Interviewer: The binder covers a stretch of helices and loops on an ankyrin repeat domain-containing protein from Bacillales, where aromatic side chains lie among charged and polar ones.

The target sequence is: MAAEKADVFTLARFGDYESFKKRFVLEEINNKDEFGGGLLHDAIAGENFDIALFLIESGFNVNMTDEDGNTALHLIGEHPNLEVARLILNRGGDLNIKDKYGNNALWVAVFNCKSRYYDLVELFMQYNPDTTSKNKAGRSPIDFAKQVGDDKLVEMLEK

The starting minibinder, 65 residues long, is: PETLAELARRFQEEDLEDVIEEQDLDEETVDAVVKVAGEIFGPLVDPDLLKMQAKRALRYVRQRR

Co-folded model of the target and the binder:
């Protein structure tokens, strides 16, 4: 009897690339985990960016939303990686999809920037995202940048 | 042991998974820290986003064990 195989979503989040590839089946690429998210969501959340790149190149639905309405681009805002972000965007990733709280991916990137991840925000800006859309709390990415006093970020968001 | 206020400040400045794991925080404490962060930092915090992120971070720390 073969040993029990780890769940493919567990491998995307916590495993290594070779273990993931052994379990991965292309027909399952767009299946959702118990949280409504896909393999790409789990790979980004686990910072398994080799797996993330593989999934995107294999045809993952880059605009898939989890149960909170988050896309892979929202999760990149929490777990920045320029190579993955660029590939998602080049494959038609939509920065303007809002999660259940009205936050788009740019909001998450701006919130998580903390004077450190300006290059991710700059990359997102190249794809003409909505910088002024207010979330359910009434705040836009520009509003937040002003509130935290990050003048560099405000300037970037004003183009 | 750090206070809730100190942990709330760390949630703003550090990786959530790292803080949760380092301090061995349980769910009740994480919920309390998120609440205190909203109270202390007001407009500097998106409380819905922080709650979502903290819930996800706690789940991942537990799954690594």
């Amino acid at each position: 009897m073969a040993a029990e195989k780890a769940d493919v979503f567990t491998l995307a989040r916590f495993g290594d690339y070779e273990s993931f590839k052994k379990r991965f089946v292309l027909e399952e690429i767009n299946n959702k985990d118990e949280f409504g998210g896909g393999l790409l969501h789990d790979a980004i959340a686990g910072e398994n960016f080799d797996i993330a790149l593989f999934l995107i190149e294999s045809g993952f639905n880059v605009n898939m939303t989890d149960e909170d309405g988050n896309t892979a681009l929202h999760l990149i805002g929490e777990h920045p990686n320029l190579e993955v972000a660029r590939l998602i965007l080049n494959r038609g990733g939509d920065l303007n999809i809002k999660d259940k709280y009205g936050n788009n991916a740019l909001w998450v990137a701006v919130f998580n920037c903390k004077s450190r991840y300006y290059d991710l925000v700059e990359l997102f800006m190249q794809y003409n995202p909505d910088t002024t859309s207010k979330n359910k709390a009434g705040r836009s990415p520009i509003d937040f940048a002003k509130q935290v006093g990050d003048d560099k970020l405000v300037e970037m968001l004003e183009k | 042991p750090e206070t809730l206020a100190e942990l709330a400040r760390r949630f703003q400045e550090e990786d959530l998974e790292d803080v949760i794991e380092e301090q061995d925080l349980d769910e009740e404490t994480v919920d309390a820290v998120v609440k205190v962060a909203g109270e202390i930092f007001g407009p500097l915090v998106d409380p819905d986003l922080l709650k979502m992120q903290a819930k996800r971070a706690l789940r991942y720390v537990r799954q690594r064990r």

How do they meet?

Designer: Mainly through the binder's fourth helix and the loop before it. All structures and outcomes here are computed, not measured. Each design is compared with the incumbent, the best one so far.

Interviewer: Binder Met52, in helix 4, rests against target Asp68 and Tyr101. Tell me what methionine 52 to phenylalanine does to affinity.

Designer: It lowers predicted affinity, and the binder has no reliable placement. A rigid ring may fit this spot less well than a flexible chain.

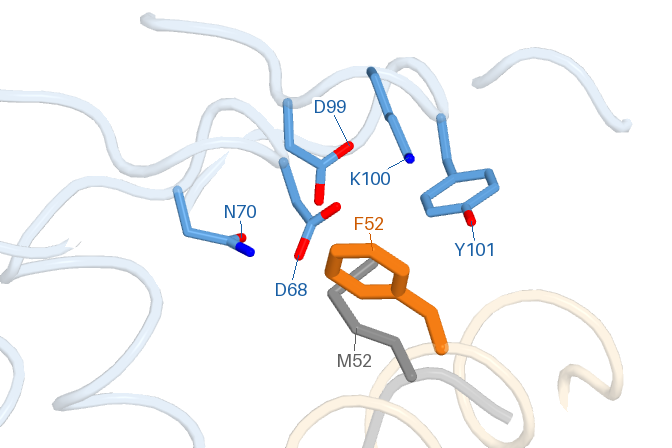
Methionine 52 to phenylalanine, with the old side chain gray, the new one orange, and target residues including Asp68 and Tyr101 blue. Each close-up shows one of several predicted models, with close polar atoms joined by dashes; the description keeps to bonds found in a majority of the models.

Interviewer: In the same helix, Leu49 touches target Phe111. How does leucine 49 to asparagine change affinity?

Designer: It probably lowers it. The binding arrangement becomes uncertain, plausibly because a polar amide is a poor replacement for leucine against an aromatic ring.

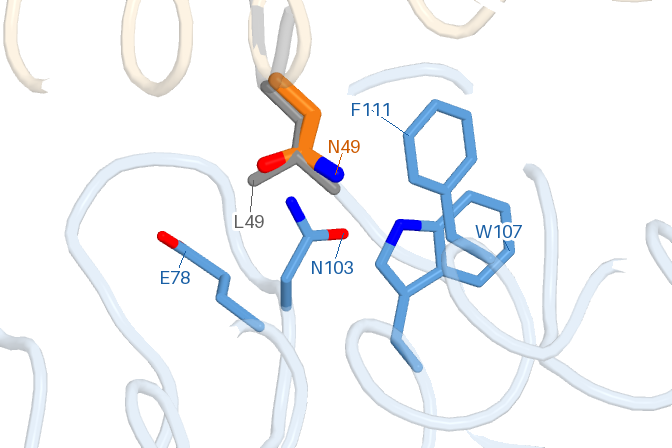
Leucine 49 to asparagine, with target Asn103, Trp107 and Phe111.

Interviewer: Asp46, in the binder's loop, hydrogen-bonds to target Trp107 and Asn135 and lies against Trp107 and Phe111. Could aspartate 46 to tryptophan weaken the interaction?

Designer: Yes, it is predicted to. No convincing complex emerges. The large ring may crowd a site that accommodates a small hydrogen-bonding group.

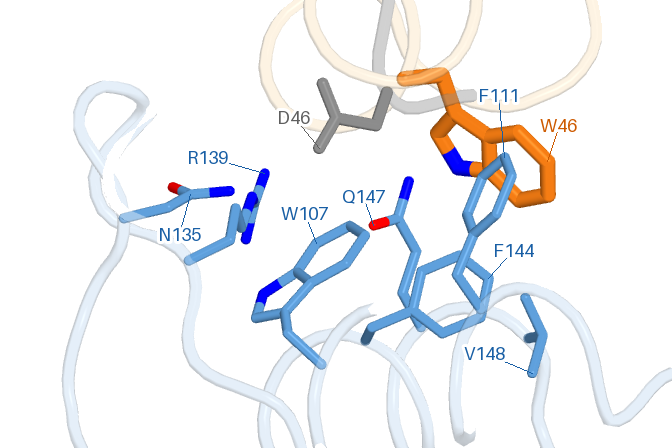
Aspartate 46 to tryptophan, with target Trp107, Phe111 and Asn135.

Interviewer: Binder Tyr60, in helix 4, contacts target Arg13, Phe14 and Ala45. What would you expect from tyrosine 60 to methionine?

Designer: Expect weaker binding, with no dependable placement. In this sequence, the ring's packing may help seat the helix.

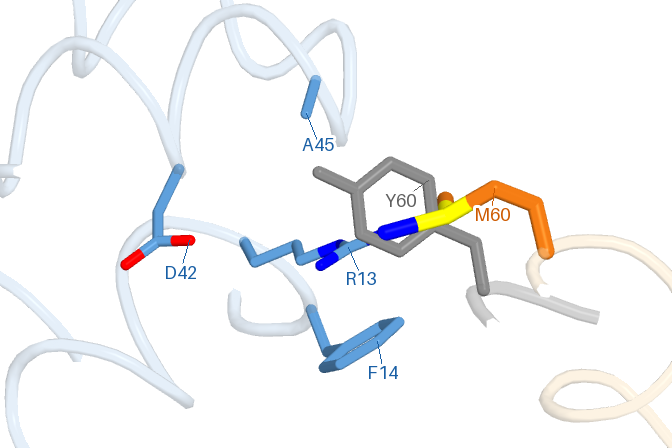
Tyrosine 60 to methionine, with target Arg13, Phe14 and Ala45.

Interviewer: The binder's loop residue Pro43 makes a backbone hydrogen bond with target Arg139. True or false: proline 43 to glutamine makes a weaker binder.

Designer: False; predicted binding is far stronger, and this design becomes the incumbent. Gln43 keeps the backbone bond and adds packing against target Gln147. That extra reach may explain the gain, as may freeing the backbone from proline's ring.

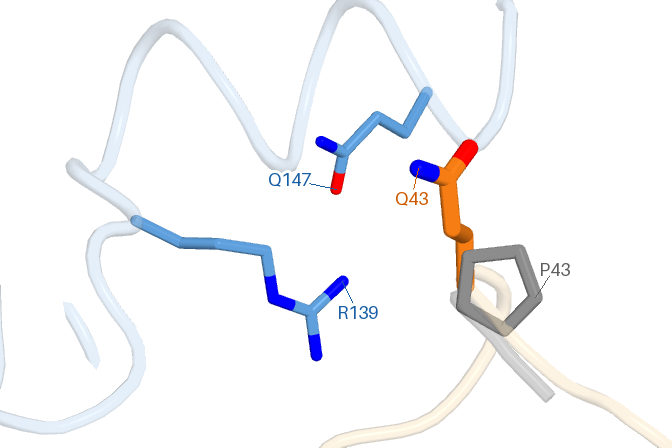
Proline 43 to glutamine, with target Arg139 and Gln147.

Interviewer: In this incumbent, Glu17 in helix 2 forms a salt bridge with target Arg13. Does glutamate 17 to valine improve binding by comparison?

Designer: No, modelled binding declines sharply, and the binder's position is unresolved. Valine cannot pair with arginine's positive charge, which may contribute.

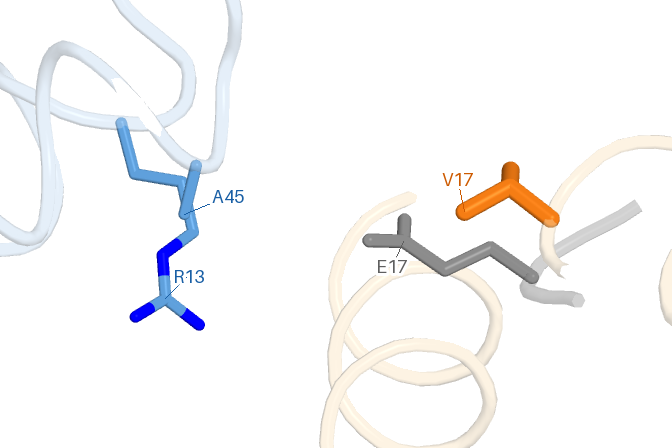
Glutamate 17 to valine, with target Arg13 and Ala45.

Interviewer: Binder Asp46 now hydrogen-bonds to target Asn103 and Trp107, still lying against Trp107 and Phe111. Tell me what aspartate 46 to valine does to affinity.

Designer: It greatly lowers predicted affinity, leaving no trustworthy arrangement. Valine is compact, but its branched side chain makes no hydrogen bonds, so small size alone seems insufficient here.

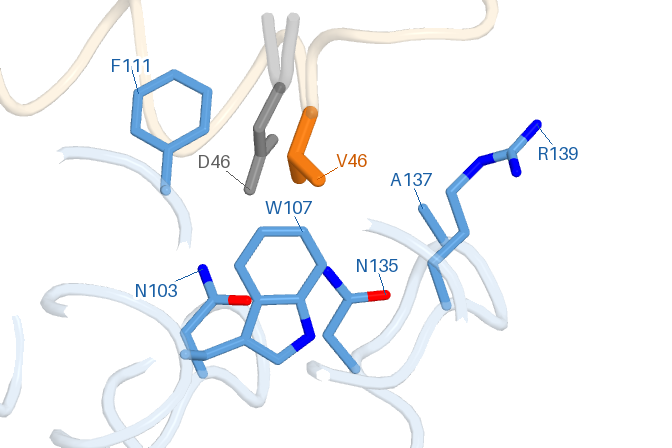
Aspartate 46 to valine, with target Asn103, Trp107 and Phe111.

Interviewer: Leu44, in the same loop, leans on target Val148. How does leucine 44 to tryptophan change affinity?

Designer: It is expected to fall a long way. The binder cannot be placed with confidence. Tryptophan is hydrophobic too, but may be too bulky for this contact.

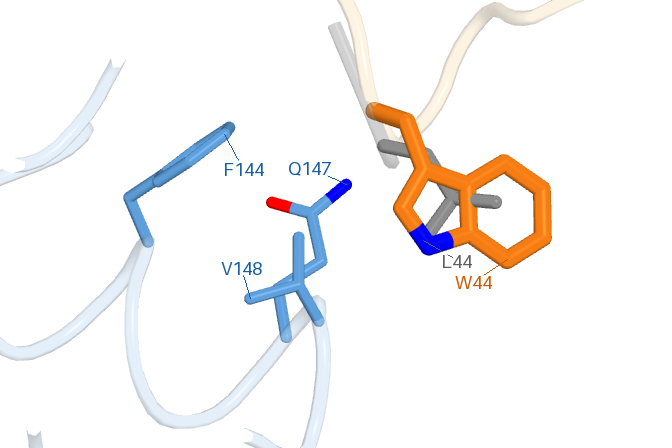
Leucine 44 to tryptophan, with target Phe144, Gln147 and Val148.

Interviewer: Binder Asp48, early in helix 4, sits against target Tyr101. Could aspartate 48 to glycine weaken the interaction?

Designer: Yes, the prediction is weaker. Glycine only grazes Tyr101. Binder Asp46 trades its hydrogen bonds to target Asn103 and Trp107 for one to Asn135 and a salt bridge with Arg139. Binder Lys55 gains a salt bridge with target Asp68, while binder Leu49 loses target Val108. The lost contacts, and glycine's tendency to loosen helices, may outweigh the gains.

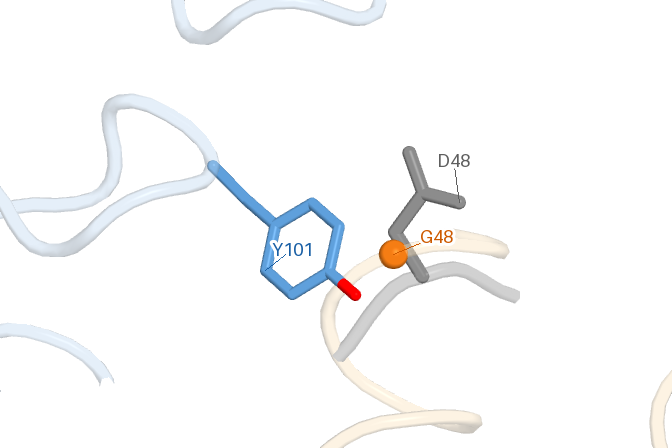
Aspartate 48 to glycine, with target Tyr101.

Interviewer: Back at binder Leu44, against target Val148, what would you expect from leucine 44 to valine?

Designer: Expect much weaker binding, with the complex poorly defined. The shorter side chain may not reach its partner, so trimming seems no more welcome than adding bulk.

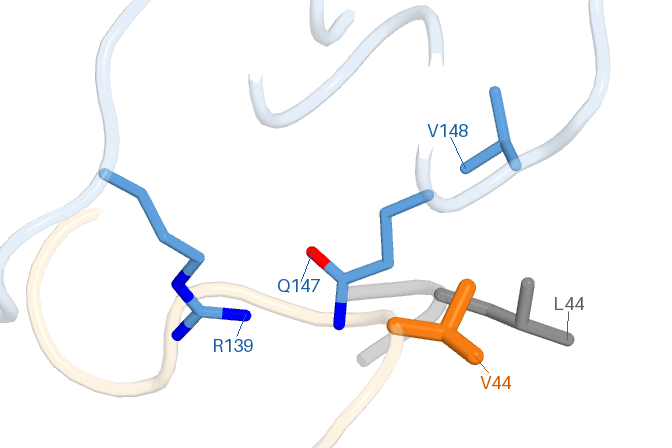
Leucine 44 to valine, with target Arg139, Gln147 and Val148.

Interviewer: The incumbent's Tyr60 touches target Arg13, Phe14 and Ala45 and also hydrogen-bonds to Asp42. True or false: tyrosine 60 to methionine weakens this binder.

Designer: False; this time predicted binding strengthens, and the substitution is kept. Met60 retains those packing partners without the Asp42 bond. Binder Gln53 and Gln63 gain hydrogen bonds to target Asn112 and Arg13, respectively, and binder Asp46 switches from target Asn103 to Asn135. Target Arg13 loses its salt bridge with binder Glu17, but also the nearby like charge of binder Arg64.

The same substitution hurt the starting design, which differs only at position 43. Perhaps Gln43 secures the loop enough for the helix to settle around a flexible methionine.

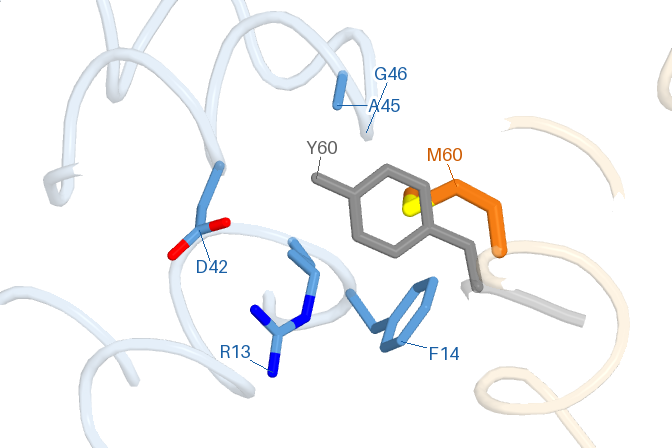
Tyrosine 60 to methionine, with target Arg13, Phe14, Asp42 and Ala45.

Interviewer: Binder Leu44 still meets target Val148. Compared with the new incumbent, does leucine 44 to tyrosine improve binding?

Designer: No, computed binding drops steeply, and no clear binding mode appears. With tryptophan and valine also faring badly, the site seems to favor leucine's particular length and shape.

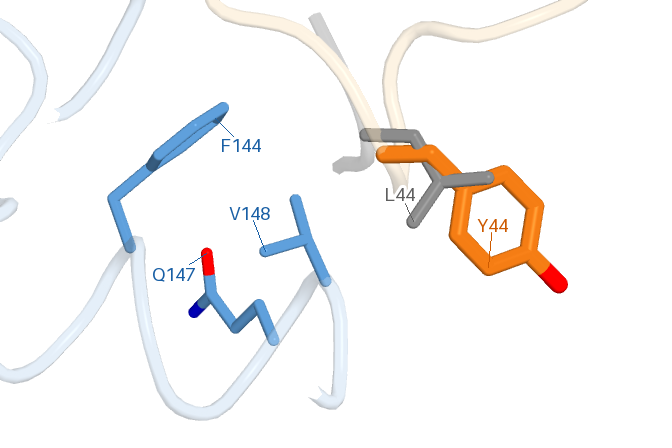
Leucine 44 to tyrosine, with target Phe144, Gln147 and Val148.

Interviewer: Binder Gln63, near the end of helix 4, hydrogen-bonds to target Arg13 and touches Phe14. Tell me what glutamine 63 to leucine does to affinity.

Designer: It raises predicted affinity, and this design takes over as incumbent. Leu63 gives up the hydrogen bond but nestles against target Arg13, Phe14 and Phe35. Those rings and arginine's hydrocarbon stem probably suit a nonpolar partner.

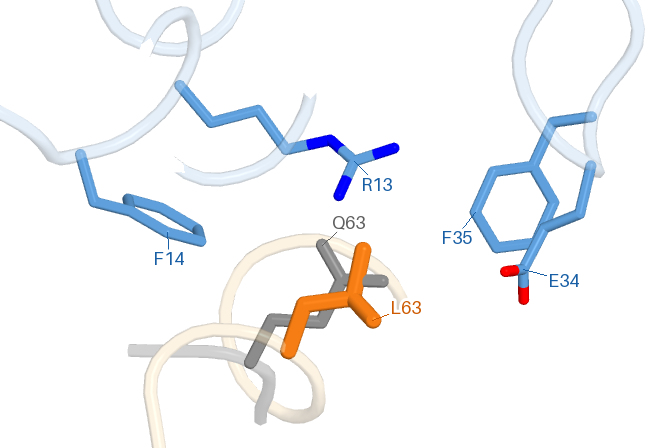
Glutamine 63 to leucine, with target Arg13, Phe14 and Phe35.

Interviewer: Binder Gln12, in helix 1, has a backbone hydrogen bond with target Lys114. How does glutamine 12 to leucine change affinity?

Designer: It lowers it greatly in the prediction, and the placement becomes unreliable. A backbone bond need not depend on this side chain, so the contact doesn't readily explain the loss.

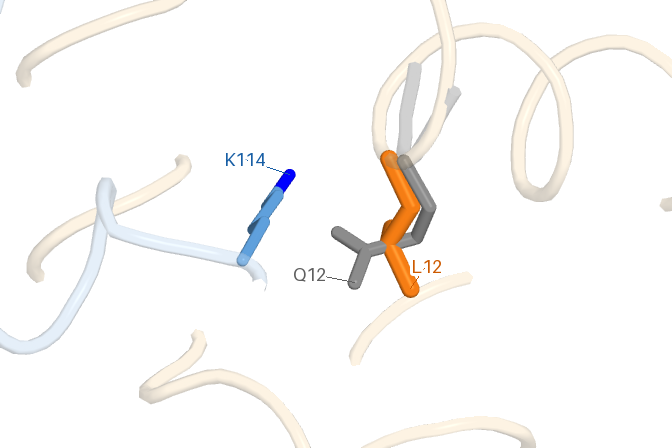
Glutamine 12 to leucine, with target Lys114.

Interviewer: Binder Phe41, in helix 3, has no consistent contact with the target. Could phenylalanine 41 to tyrosine weaken the interaction?

Designer: Yes, it is predicted to be far weaker, without a credible docked arrangement. Interface contacts offer no explanation, though the added hydroxyl might disturb the binder's own packing.

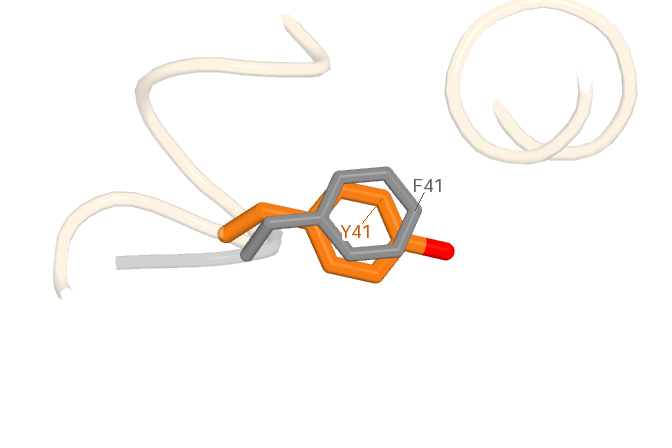
Phenylalanine 41 to tyrosine, with no target residue close enough to draw.

Interviewer: Binder Asp46 currently lies against target Trp107 and Phe111 and hydrogen-bonds to Asn135. What would you expect from aspartate 46 to asparagine?

Designer: Expect stronger binding; this substitution carries forward. Asn46 keeps both aromatic contacts and bonds to target Asn103 instead. Binder Val45 now touches target Phe111, binder Leu49 reaches target Asn103, and binder Arg56 adds a salt bridge with target Asp66, although binder Met52 loses target Lys100. Unlike tryptophan or valine, asparagine preserves aspartate's shape and polarity, and a neutral group may be easier to bury beside the rings.

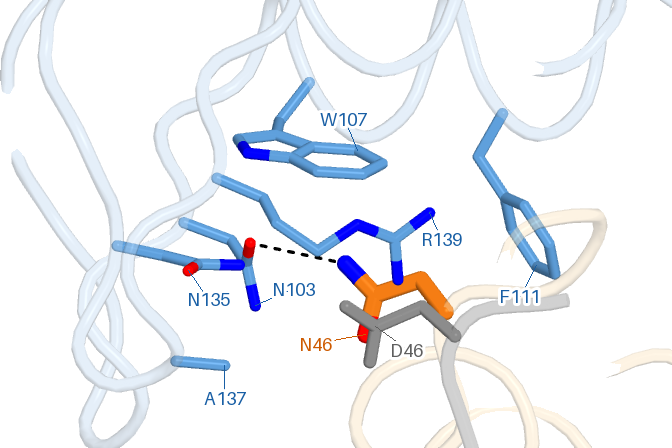
Aspartate 46 to asparagine, with target Asn103, Trp107, Phe111 and Asn135.

Interviewer: Binder Arg56, in helix 4, forms salt bridges with target Asp66 and Glu78 and touches Leu75. True or false: arginine 56 to lysine makes a weaker binder.

Designer: True; predicted binding is much weaker, and where the binder sits is unclear. Lysine keeps the charge, but probably cannot span both acids as arginine's broad, forked tip does.

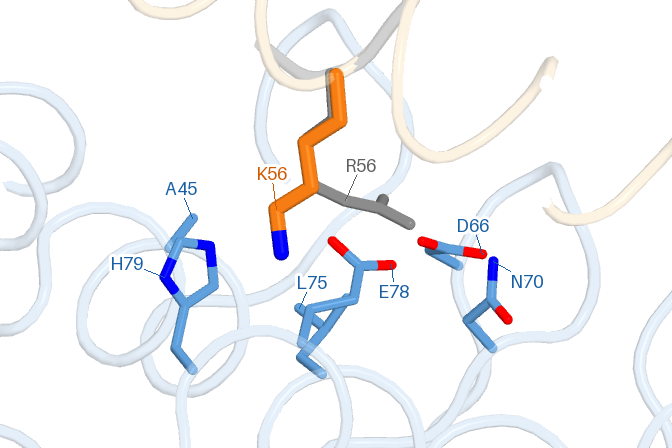
Arginine 56 to lysine, with target Asp66, Leu75 and Glu78.

Interviewer: Which design comes out best overall?

Designer: The one combining proline 43 to glutamine, tyrosine 60 to methionine, glutamine 63 to leucine and aspartate 46 to asparagine. It is predicted to bind far better than the start, with a confidently modelled interface.

Its sequence is: PETLAELARRFQEEDLEDVIEEQDLDEETVDAVVKVAGEIFGQLVNPDLLKMQAKRALRMVRLRR

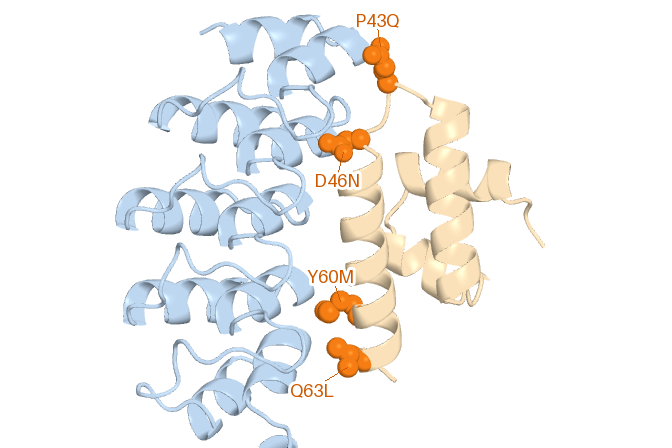
The whole final complex, with the target pale blue, the binder pale orange, and side chains that differ from the start as orange spheres.

Interviewer: What does this target want from a binder?

Designer: In the binder's loop, the predictions favor glutamine at 43 against target Gln147, leucine at 44 against target Val148, and a small, neutral, polar side chain at 46 beside target Trp107 and Phe111. Backbone hydrogen bonds tie that loop to target Arg139.

Along helix 4, they favor keeping Asp48 and flexible Met52 against target Tyr101, hydrophobic Leu49 against target Phe111, and Arg56 between target Asp66 and Glu78. Nonpolar Met60 and Leu63 suit the patch around target Phe14, though the methionine helps only with Gln43 present.

They argue against resizing binder Leu44, putting bulky or nonpolar groups at 46, or using glycine at 48, asparagine at 49 or phenylalanine at 52. They also favor leaving binder Gln12 and Glu17 alone, and avoiding even the conservative-looking tyrosine at 41 and lysine at 56.